# Nanobody mutations against a Bradyrhizobium DUF6894 family protein

Target, a DUF6894 family protein from Bradyrhizobium: CYSMPEPYFMRYFFHIEHDEAMSVDREGTEFATQLEADDYGARIASEIGMDDGDYTNSVVLVVDAKRQVVTRHPVYRRLSS

Starting nanobody, numbered sequentially along the chain: QVQLVESGGGLVQAGDSLRLSCAASGRRRSTIAEGWFRQAPGKERERVASIRRPLDPTDYADSVKGRFTISRDNAKRTLYLQMNTLKPEDTAVYYCAAKGYFDPVYWGQGTQVTVSS

Predicted structure:
Amino acid sequence: CYSMPEPYFMRYFFHIEHDEAMSVDREGTEFATQLEADDYGARIASEIGMDDGDYTNSVVLVVDAKRQVVTRHPVYRRLSS
Amino acid sequence: QVQLVESGGGLVQAGDSLRLSCAASGRRRSTIAEGWFRQAPGKERERVASIRRPLDPTDYADSVKGRFTISRDNAKRTLYLQMNTLKPEDTAVYYCAAKGYFDPVYWGQGTQVTVSS
């Protein structure tokens, strides 16, 4: 039995909360699944964790088109050596 | 501080190709987006091409689709713009830009591209 998956992309937004500040993603990015959007958010958190400076108080918020936070990714500091 | 330095501009004839480079130096800072903009004399600066980080979907102005390609070498911290089939209307100063999460947008100094017919 064959069924076509519904080709339905959802737009997700990736906001960064740091202390009392928020970096707001106004454009968003389309993904076929929430899992893919979640992976994208995790990658952002990993990249920020490697920046010069201290972003350990940062959290990446993955937000759907209905403005619901679907997952959160804390940023952990990732220093070389 | 992050510094962006463009190179690769010049004077070419219509139909030629050029490759612009934008090298980042200074502090390592993640970016939401990186891109190329251009400004011809007497005109407003316009977006030419952009990459959204970190999974690198690209977006292009209609006037350059199919002719220009943006790419990034993460190890070299360098953004590229491959410009093929150049036209006189592509003549402009080309700027690279990087938008950080909490920082202002970083701009390069620009590189002149002149396309003669």
């Amino acid at each position: 039995c064959y069924s076509m998956p519904e080709p339905y992309f959802m737009r997700y937004f990736f906001h960064i909360e740091h202390d009392e500040a928020m970096s707001v993603d106004r454009e968003g990015t389309e993904f076929a699944t929430q899992l893919e959007a979640d992976d994208y958010g995790a990658r952002i958190a990993s990249e920020i964790g490697m920046d010069d400076g201290d972003y350990t108080n940062s959290v990446v918020l993955v937000v759907d088109a209905k403005r619901q936070v679907v997952t959160r990714h804390p940023v952990y500091r990732r220093l070389s050596s | 501080q992050v510094q962006l330095v463009e190179s690769g501009g010049g004077l070419v004839q219509a139909g030629d190709s050029l490759r612009l480079s934008c090298a980042a130096s200074g502090r390592r800072r993640s970016t939401i987006a990186e891109g190329w903009f251009r400004q011809a004399p007497g005109k407003e600066r316009e977006r030419v091409a952009s990459i959204r980080r970190p999974l690198d979907p690209t977006d292009y102005a209609d006037s350059v689709k199919g002719r220009f390609t943006i790419s990034r070498d993460n190890a070299k911290r360098t953004l590229y713009l491959q410009m093929n089939t150049l036209k006189p209307e592509d003549t402009a100063v080309y700027y690279c830009a990087a938008k950080g999460y909490f920082d202002p947008v970083y701009w390069g100094q620009g590189t002149q591209v002149t396309v003669s017919s």

All structures and binding outcomes here are computed predictions, not measurements.

## Arg29→Ile

Q: In the binder's CDR1, Arg29 hydrogen-bonds to target Tyr55. Is the Arg29→Ile variant worth synthesizing for tighter binding?

A: Likely yes. It is predicted to bind better and becomes the baseline, the design that new variants are built on and compared with. Ile29 only grazes target Asp51, while binder Arg27 takes over the bond to Tyr55. Several CDR2 contacts also shift, and none of this clearly explains the gain.

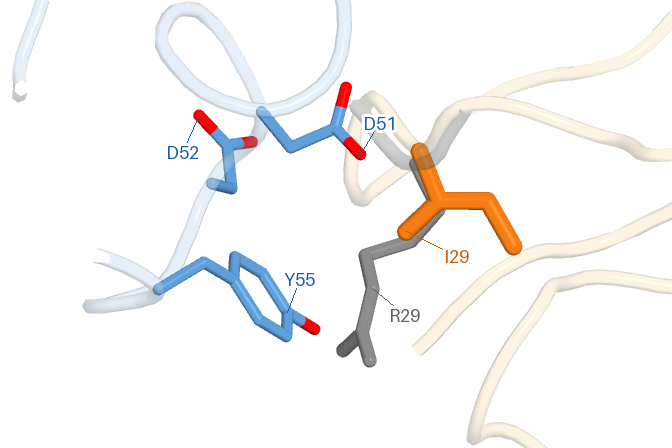
Arg29→Ile near target Asp51, Asp52 and Tyr55, with the old side chain gray, the new one orange and target residues blue. In every panel, a dashed line is a polar contact in that particular model; the discussion ignores those that don't recur across predictions.

## Arg53→Ser

Q: Binder Arg53, in CDR2, forms a salt bridge with target Glu47. Is it correct to say that Arg53→Ser outperforms the baseline?

A: Incorrect; it is predicted to underperform and is set aside. Ser53 makes a backbone hydrogen bond to target Tyr40, and binder Leu55 loses touch with target Thr29. In this setting, giving up the charge pair with Glu47 probably costs more than the new bond returns.

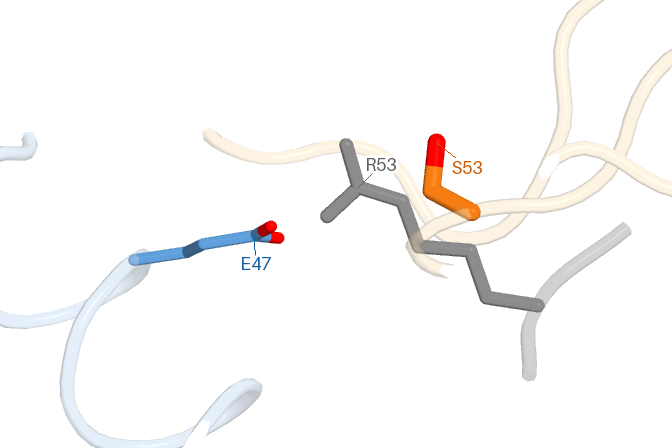
Arg53→Ser beside target Glu47.

## Pro54→Ile, Pro57→Ile and Pro104→Lys

Q: Binder Pro54, in CDR2, rests against target Phe14, Thr29, Phe31 and Tyr40. Pro57 (CDR2) and Pro104 (CDR3) have no steady contacts. Are Pro54→Ile, Pro57→Ile and Pro104→Lys together expected to enhance or reduce affinity?

A: They are expected to enhance it, and all three join the baseline. Ile54 lies against the target's helical Tyr40, Arg43, Ile44 and Glu47, while Ile57 and Lys104 still make no lasting contact. Binder Arg52 gains a hydrogen bond to target Tyr40, and binder Phe102 a backbone one to target Ser23. Better nonpolar packing or freer loops could be responsible, but no mutation can be credited alone.

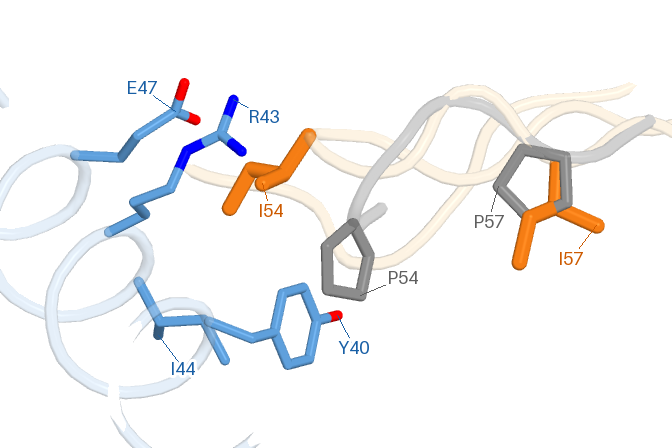
Pro54→Ile and Pro57→Ile with target Tyr40, Arg43, Ile44 and Glu47, the old binder laid onto the new pose.

## Glu34→Met, Leu55→Gly and Asp103→Gly

Q: Binder Glu34 (CDR1) has no steady contact, Leu55 (CDR2) leans on target Phe31 and Tyr40, and Asp103 (CDR3) pairs with target Arg26. Do Glu34→Met, Leu55→Gly and Asp103→Gly make the binder less effective?

A: Yes, far less effective in the prediction, so the baseline stands. No reliable bound arrangement emerges. The glycines remove a hydrophobic contact and a salt bridge and may loosen both loops, though the three effects cannot be separated.

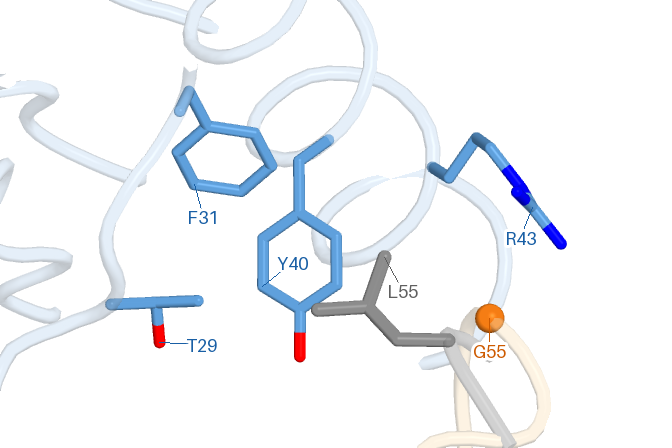
Leu55→Gly near target Thr29, Phe31, Tyr40 and Arg43.

## Arg52→Glu, Phe102→Tyr and Asp103→Ser

Q: Binder Arg52 (CDR2) hydrogen-bonds to target Thr29 and Tyr40. Phe102 (CDR3) covers the target's strand residues Ile16, His18, Ala21, Met22 and Ser23, and Asp103 pairs with target Arg26. Would Arg52→Glu, Phe102→Tyr and Asp103→Ser change binding?

A: Yes, predicted binding is much weaker, and the variant is dropped. Glu52 keeps the Tyr40 bond but not the one to Thr29. Tyr102 leaves Ala21 and Met22 and reaches target Tyr55 and Ser58, while Ser103 forfeits the salt bridge. Any of these changes may contribute.

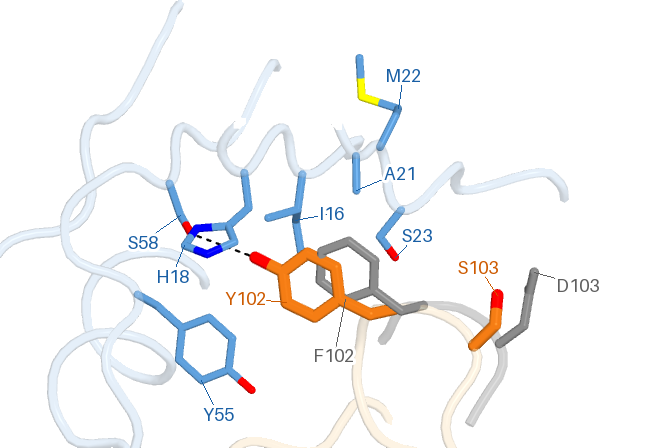
Phe102→Tyr and Asp103→Ser with target Ile16, His18, Ala21, Met22, Ser23, Tyr55 and Ser58.

## Tyr101→Ala

Q: Binder Tyr101, in CDR3, sits against target Ile16 and Ile44. Does Tyr101→Ala reduce affinity?

A: Yes, it is predicted to reduce it sharply, and Tyr101 stays. The complex can no longer be modelled with confidence. The ring spans hydrophobic residues from a strand and a helix, a gap that alanine's methyl group is probably too small to fill.

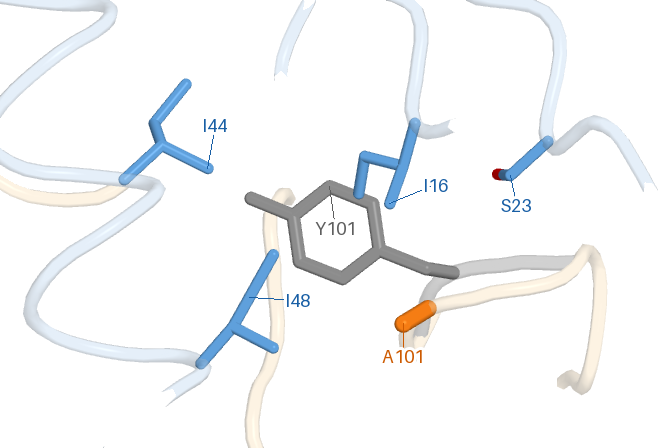
Tyr101→Ala among target Ile16, Ser23, Ile44 and Ile48.

## Arg28→Tyr, Ser30→Asp and Leu55→Thr

Q: In CDR1, binder Arg28 engages target Glu47, Met50, Asp51 and Asp52, and Ser30 hydrogen-bonds to target Glu47, Ile48 and Asp51. Binder Leu55 touches target Phe31 and Tyr40. Is a variant with Arg28→Tyr, Ser30→Asp and Leu55→Thr worth making?

A: No, it is predicted to bind far worse and is discarded. It finds no dependable placement on the target. Removing a positive charge and adding a negative one beside an acidic patch is a plausible cause, although Thr55 may also matter.

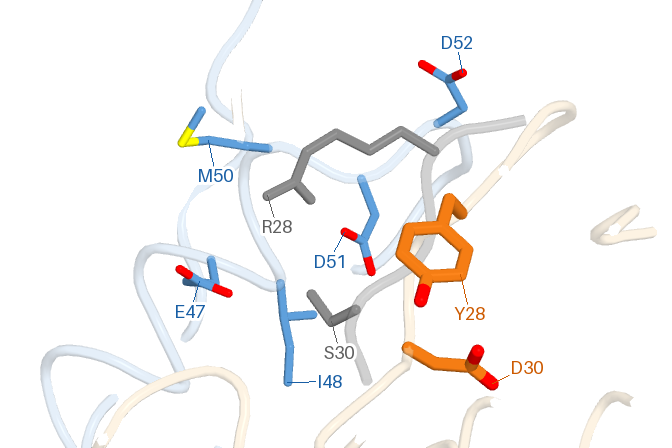
Ser30→Asp and Arg28→Tyr by target Glu47, Ile48, Met50, Asp51 and Asp52, the variant laid onto the earlier design's pose.

## Arg28→Leu

Q: Binder Arg28 forms a salt bridge with target Asp51, bonds to the Glu47 backbone, lies along Met50 and uses its own backbone to hold Asp52. Does Arg28→Leu outperform the baseline?

A: No, it is computed to underperform, so arginine remains. Leu28 preserves the Met50 contact and the backbone bonds to Asp52 but loses both polar side-chain interactions. Hydrophobic contact alone seems an incomplete substitute.

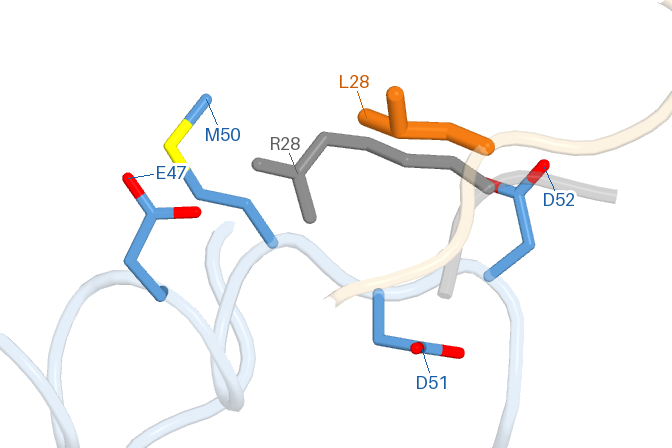
Arg28→Leu beside target Glu47, Met50, Asp51 and Asp52.

## Ser30→Phe

Q: The hydroxyl of binder Ser30 bonds to target Asp51 and the backbone of helical Glu47 and Ile48. Is Ser30→Phe expected to enhance or reduce affinity?

A: It is expected to reduce it greatly and is not kept. Phe30 touches target Ile16, Ile44, Glu47 and Ile48 and retains a backbone bond to Asp51, but the hydroxyl's bonds vanish. Binder Phe102 also loses target Ile16. The broader packing apparently cannot replace a small, well-placed polar group.

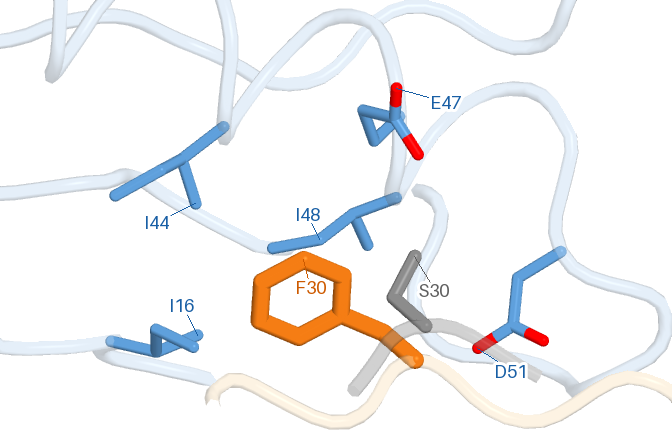
Ser30→Phe with target Ile16, Ile44, Glu47, Ile48 and Asp51.

## Phe102→Val

Q: Binder Phe102 lies across target Ile16, His18, Ala21, Met22 and Ser23, with a backbone bond to Ser23. Does Phe102→Val make the binder less effective?

A: Yes, it is modelled as much less effective, with no trustworthy binding position, and the baseline holds. Valine is hydrophobic too, but its short, branched side chain probably cannot cover the strand surface as a flat ring does.

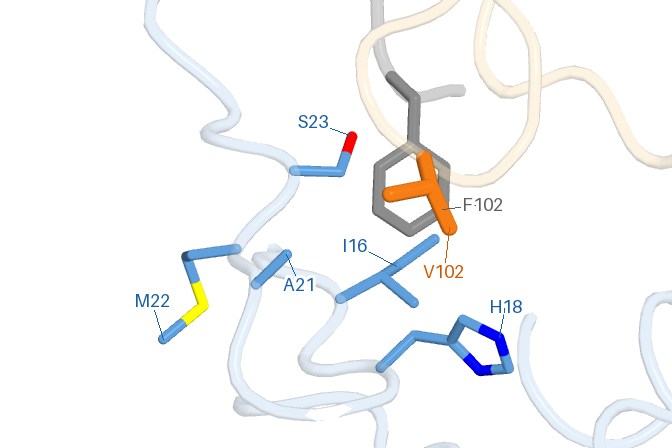
Phe102→Val facing target Ile16, His18, Ala21, Met22 and Ser23.

## Arg52→Lys, Leu55→Gly and Asp103→Gly

Q: Binder Arg52 bonds to target Thr29 and Tyr40, Leu55 meets target Phe31 and Tyr40, and Asp103 pairs with target Arg26. Would Arg52→Lys, Leu55→Gly and Asp103→Gly alter binding?

A: Yes, predicted binding is far weaker, and none is adopted. The binder's placement is again uncertain. Both variants carrying these two glycines fare badly, which casts suspicion on the pair and leaves lysine's own effect unknown.

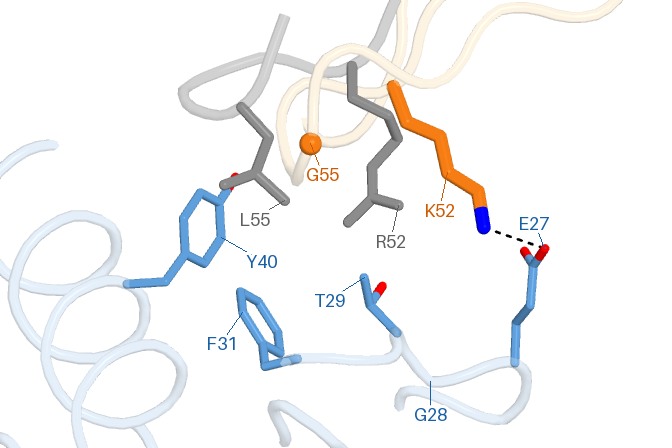
Arg52→Lys and Leu55→Gly near target Glu27, Gly28, Thr29, Phe31 and Tyr40.

## Arg28→Lys

Q: The side chain of binder Arg28 reaches target Glu47, Met50 and Asp51, while its backbone holds Asp52. Does Arg28→Lys reduce affinity?

A: Yes, the prediction is a reduction, and Arg28 is retained. Lys28 keeps only the backbone bonds to Asp52. Positive charge alone appears insufficient: arginine's longer reach and forked guanidinium group probably let it engage several partners at once.

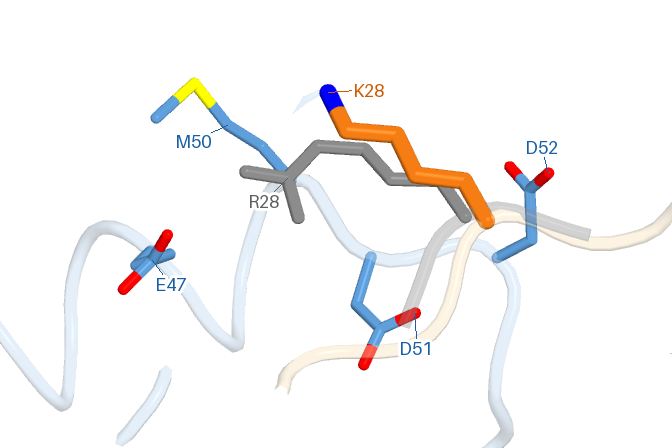
Arg28→Lys beside target Glu47, Met50, Asp51 and Asp52.

## Phe102→Met

Q: Binder Phe102 contacts target Ile16, His18 and the stretch from Ala21 to Ser23. Is Phe102→Met worth synthesizing?

A: No, it is expected to bind much worse and is left behind. Met102 keeps Ile16 and His18 and touches target Tyr55, but releases Ala21, Met22 and Ser23, backbone bond included. As with valine, the result suggests that ring shape matters beyond hydrophobicity.

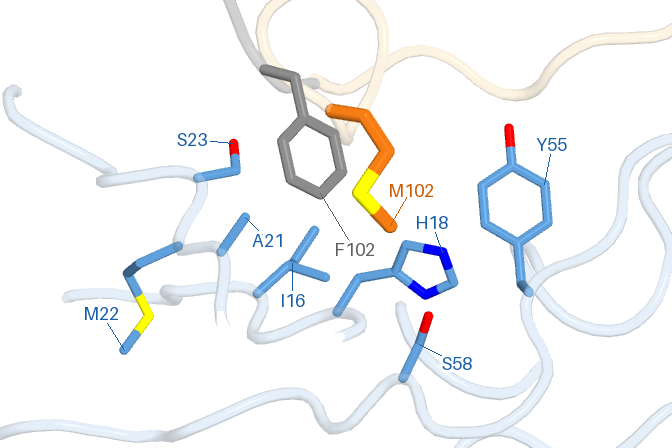
Phe102→Met with target Ile16, His18, Ala21, Met22, Ser23, Tyr55 and Ser58.

## Arg28→Lys, Arg53→Ser and Ile54→Trp

Q: Binder Arg28 grips target Glu47 and Met50 through Asp52, Arg53 pairs with target Glu47, and Ile54 fits against target Tyr40, Arg43, Ile44 and Glu47. Do Arg28→Lys, Arg53→Ser and Ile54→Trp together outperform the baseline?

A: No, they are predicted to underperform by a wide margin and are rejected. Lys28 keeps just a backbone bond to Asp52, Ser53 trades its salt bridge for a backbone bond to Tyr40, and Trp54 touches only Arg43 and Glu47. Lys28 is unfavorable by itself, and tryptophan may be too bulky, but its share is not isolated.

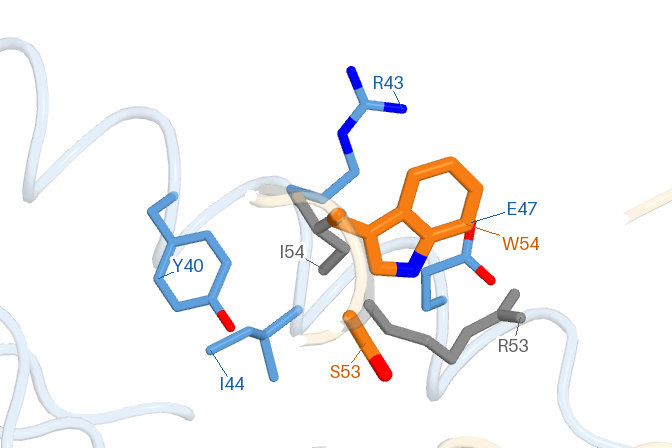
Ile54→Trp and Arg53→Ser with target Tyr40, Arg43, Ile44 and Glu47.

## Arg53→Ser

Q: Binder Arg53 still pairs with target Glu47, in a baseline that now carries Ile54, Ile57 and Lys104. Is Arg53→Ser expected to enhance or reduce affinity here?

A: It is expected to enhance it, and the variant becomes the baseline. Ser53 merely brushes target Tyr40, but binder Arg28 gains a salt bridge to Glu47. That handover, not seen when this mutation came before the proline replacements, may explain the reversal. A mutation's effect can depend on the rest of the binder.

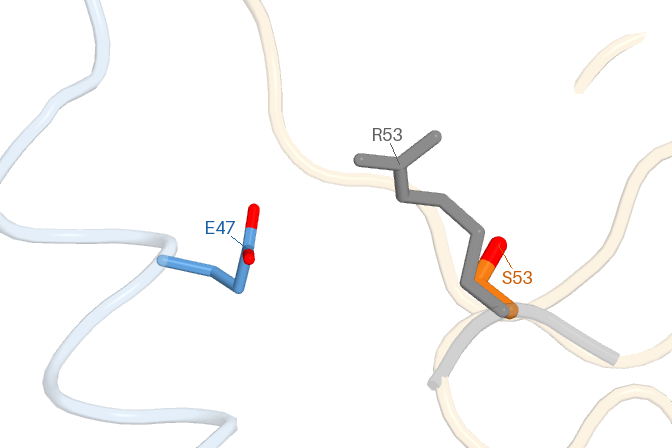
Arg53→Ser beside target Glu47.

## Arg28→Ser

Q: Binder Arg28 now forms salt bridges with both target Glu47 and Asp51, besides contacting Met50 and Asp52. Does Arg28→Ser make the binder less effective?

A: Yes, predicted binding falls steeply, so the baseline is unchanged. Ser28 holds only the backbone bonds to Asp52. With Arg53 already gone, Glu47 is left without a salt-bridge partner, which may deepen the loss.

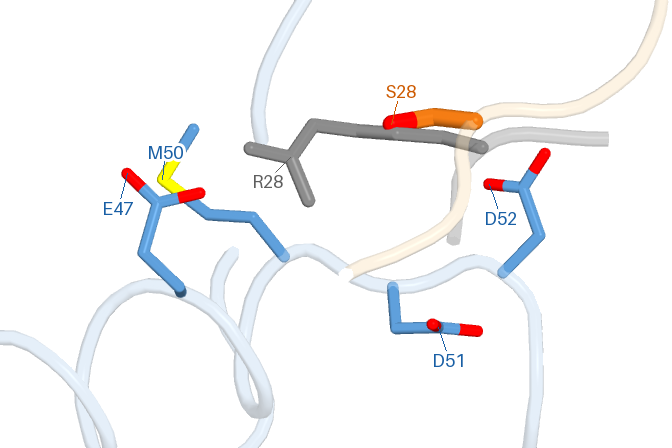
Arg28→Ser beside target Glu47, Met50, Asp51 and Asp52.

## Arg52→Leu, Phe102→Ser and Asp103→Glu

Q: Binder Arg52 bonds to target Thr29 and Tyr40, Phe102 covers the target's strand surface around His18, and Asp103 pairs with target Arg26. Would Arg52→Leu, Phe102→Ser and Asp103→Glu make a difference?

A: Yes, computed binding is far weaker, no convincing complex forms, and the variant is set aside. Leucine's side chain cannot hydrogen-bond, and serine offers little packing surface. The valine and methionine results make Phe102 a likely factor, without clearing the other two mutations.

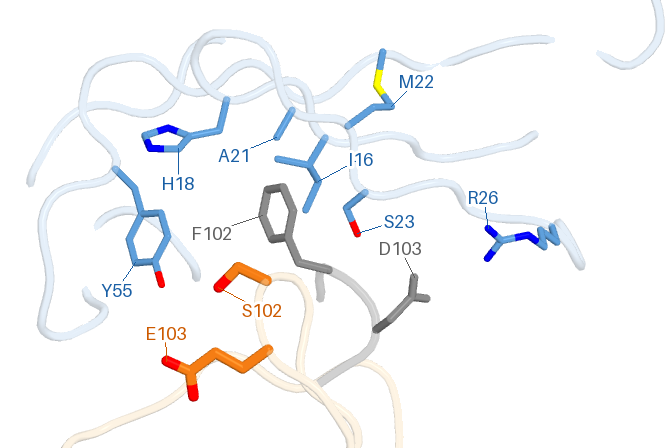
Phe102→Ser and Asp103→Glu near target Ile16, His18, Ala21, Met22, Ser23, Arg26 and Tyr55, the variant laid onto the earlier design's pose.

## Ser30→Val

Q: Binder Ser30 nestles against target Glu47 and Ile48, bonding to their backbone and to Asp51. Does Ser30→Val reduce affinity?

A: Yes, a large reduction is predicted, and serine stays. Val30 touches all three residues but keeps only its backbone bond to Asp51. Neighboring binder Arg28 also loses target Glu47 and Met50. Even a modest nonpolar replacement seems to unsettle the loop's network of bonds.

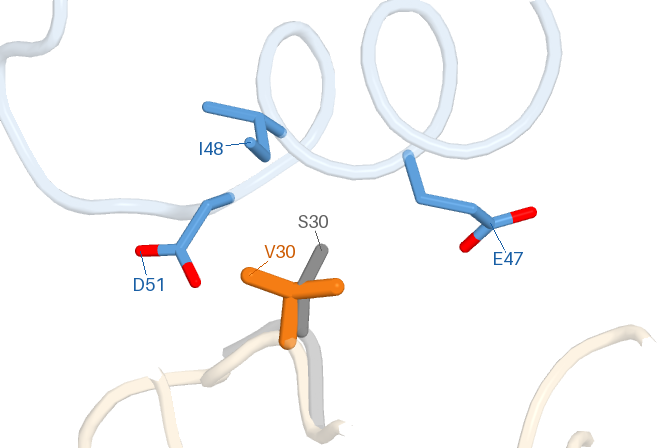
Ser30→Val with target Glu47, Ile48 and Asp51.

## Ser30→Asp

Q: Binder Ser30 has hydrogen bonds to target Asp51 and the backbone of Glu47 and Ile48. Is Ser30→Asp alone worth synthesizing?

A: No, it is predicted to bind far worse and is not carried forward. Its position on the target cannot be established confidently. Aspartate is polar, but it would likely repel Asp51 and, when charged, cannot donate hydrogen bonds to backbone carbonyls.

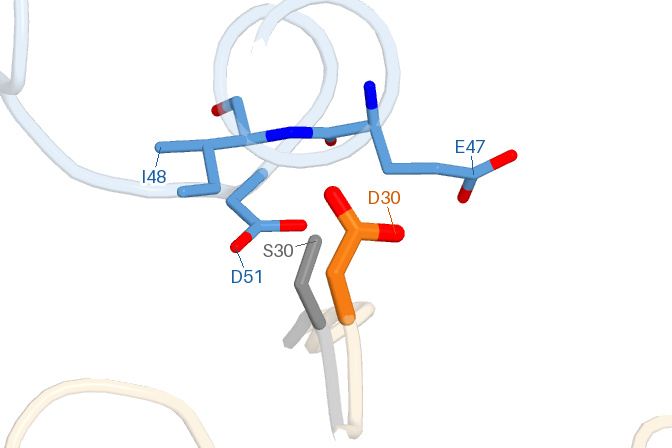
Ser30→Asp by target Glu47, Ile48 and Asp51, the variant laid onto the earlier design's pose.

## The resulting design

The best design carries Arg29→Ile, Arg53→Ser, Pro54→Ile, Pro57→Ile and Pro104→Lys. It is predicted to bind far better than the starting nanobody, with a confidently modelled interface.

Its sequence: QVQLVESGGGLVQAGDSLRLSCAASGRRISTIAEGWFRQAPGKERERVASIRSILDITDYADSVKGRFTISRDNAKRTLYLQMNTLKPEDTAVYYCAAKGYFDKVYWGQGTQVTVSS

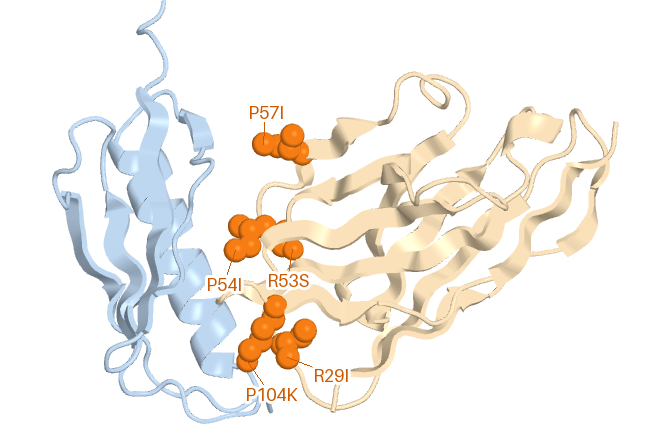
The whole final complex, target pale blue and binder pale orange, with side chains that differ from the start as orange spheres.

## What this target wants from a binder

At the target's acidic patch of Glu47, Asp51 and Asp52, the predictions favor arginine at binder position 28 and a small hydrogen-bond donor, serine, at 30, with Arg27 also holding Asp52. They disfavor leucine, lysine or serine at 28, and nonpolar or acidic residues at 30. Positive charge is not favored everywhere: isoleucine does better at 29, as does serine at 53 when Arg28 can take over Glu47.

In CDR3, the predictions favor two aromatic rings: binder Tyr101 against target Ile16, Ile44 and Ile48, and binder Phe102 across target Ile16, His18 and Ala21 to Ser23. Avoid alanine at 101 and valine or methionine at 102.

The remaining preferences are less certain because they come from combined mutations. The best-scoring arrangement has medium-sized hydrophobic side chains, binder Ile54 and Leu55, around target Tyr40. It also keeps binder Arg52 bonded to target Thr29 and Tyr40, and binder Asp103 paired with target Arg26. Variants with tryptophan at 54, or glycines at 55 and 103, are predicted to bind much worse.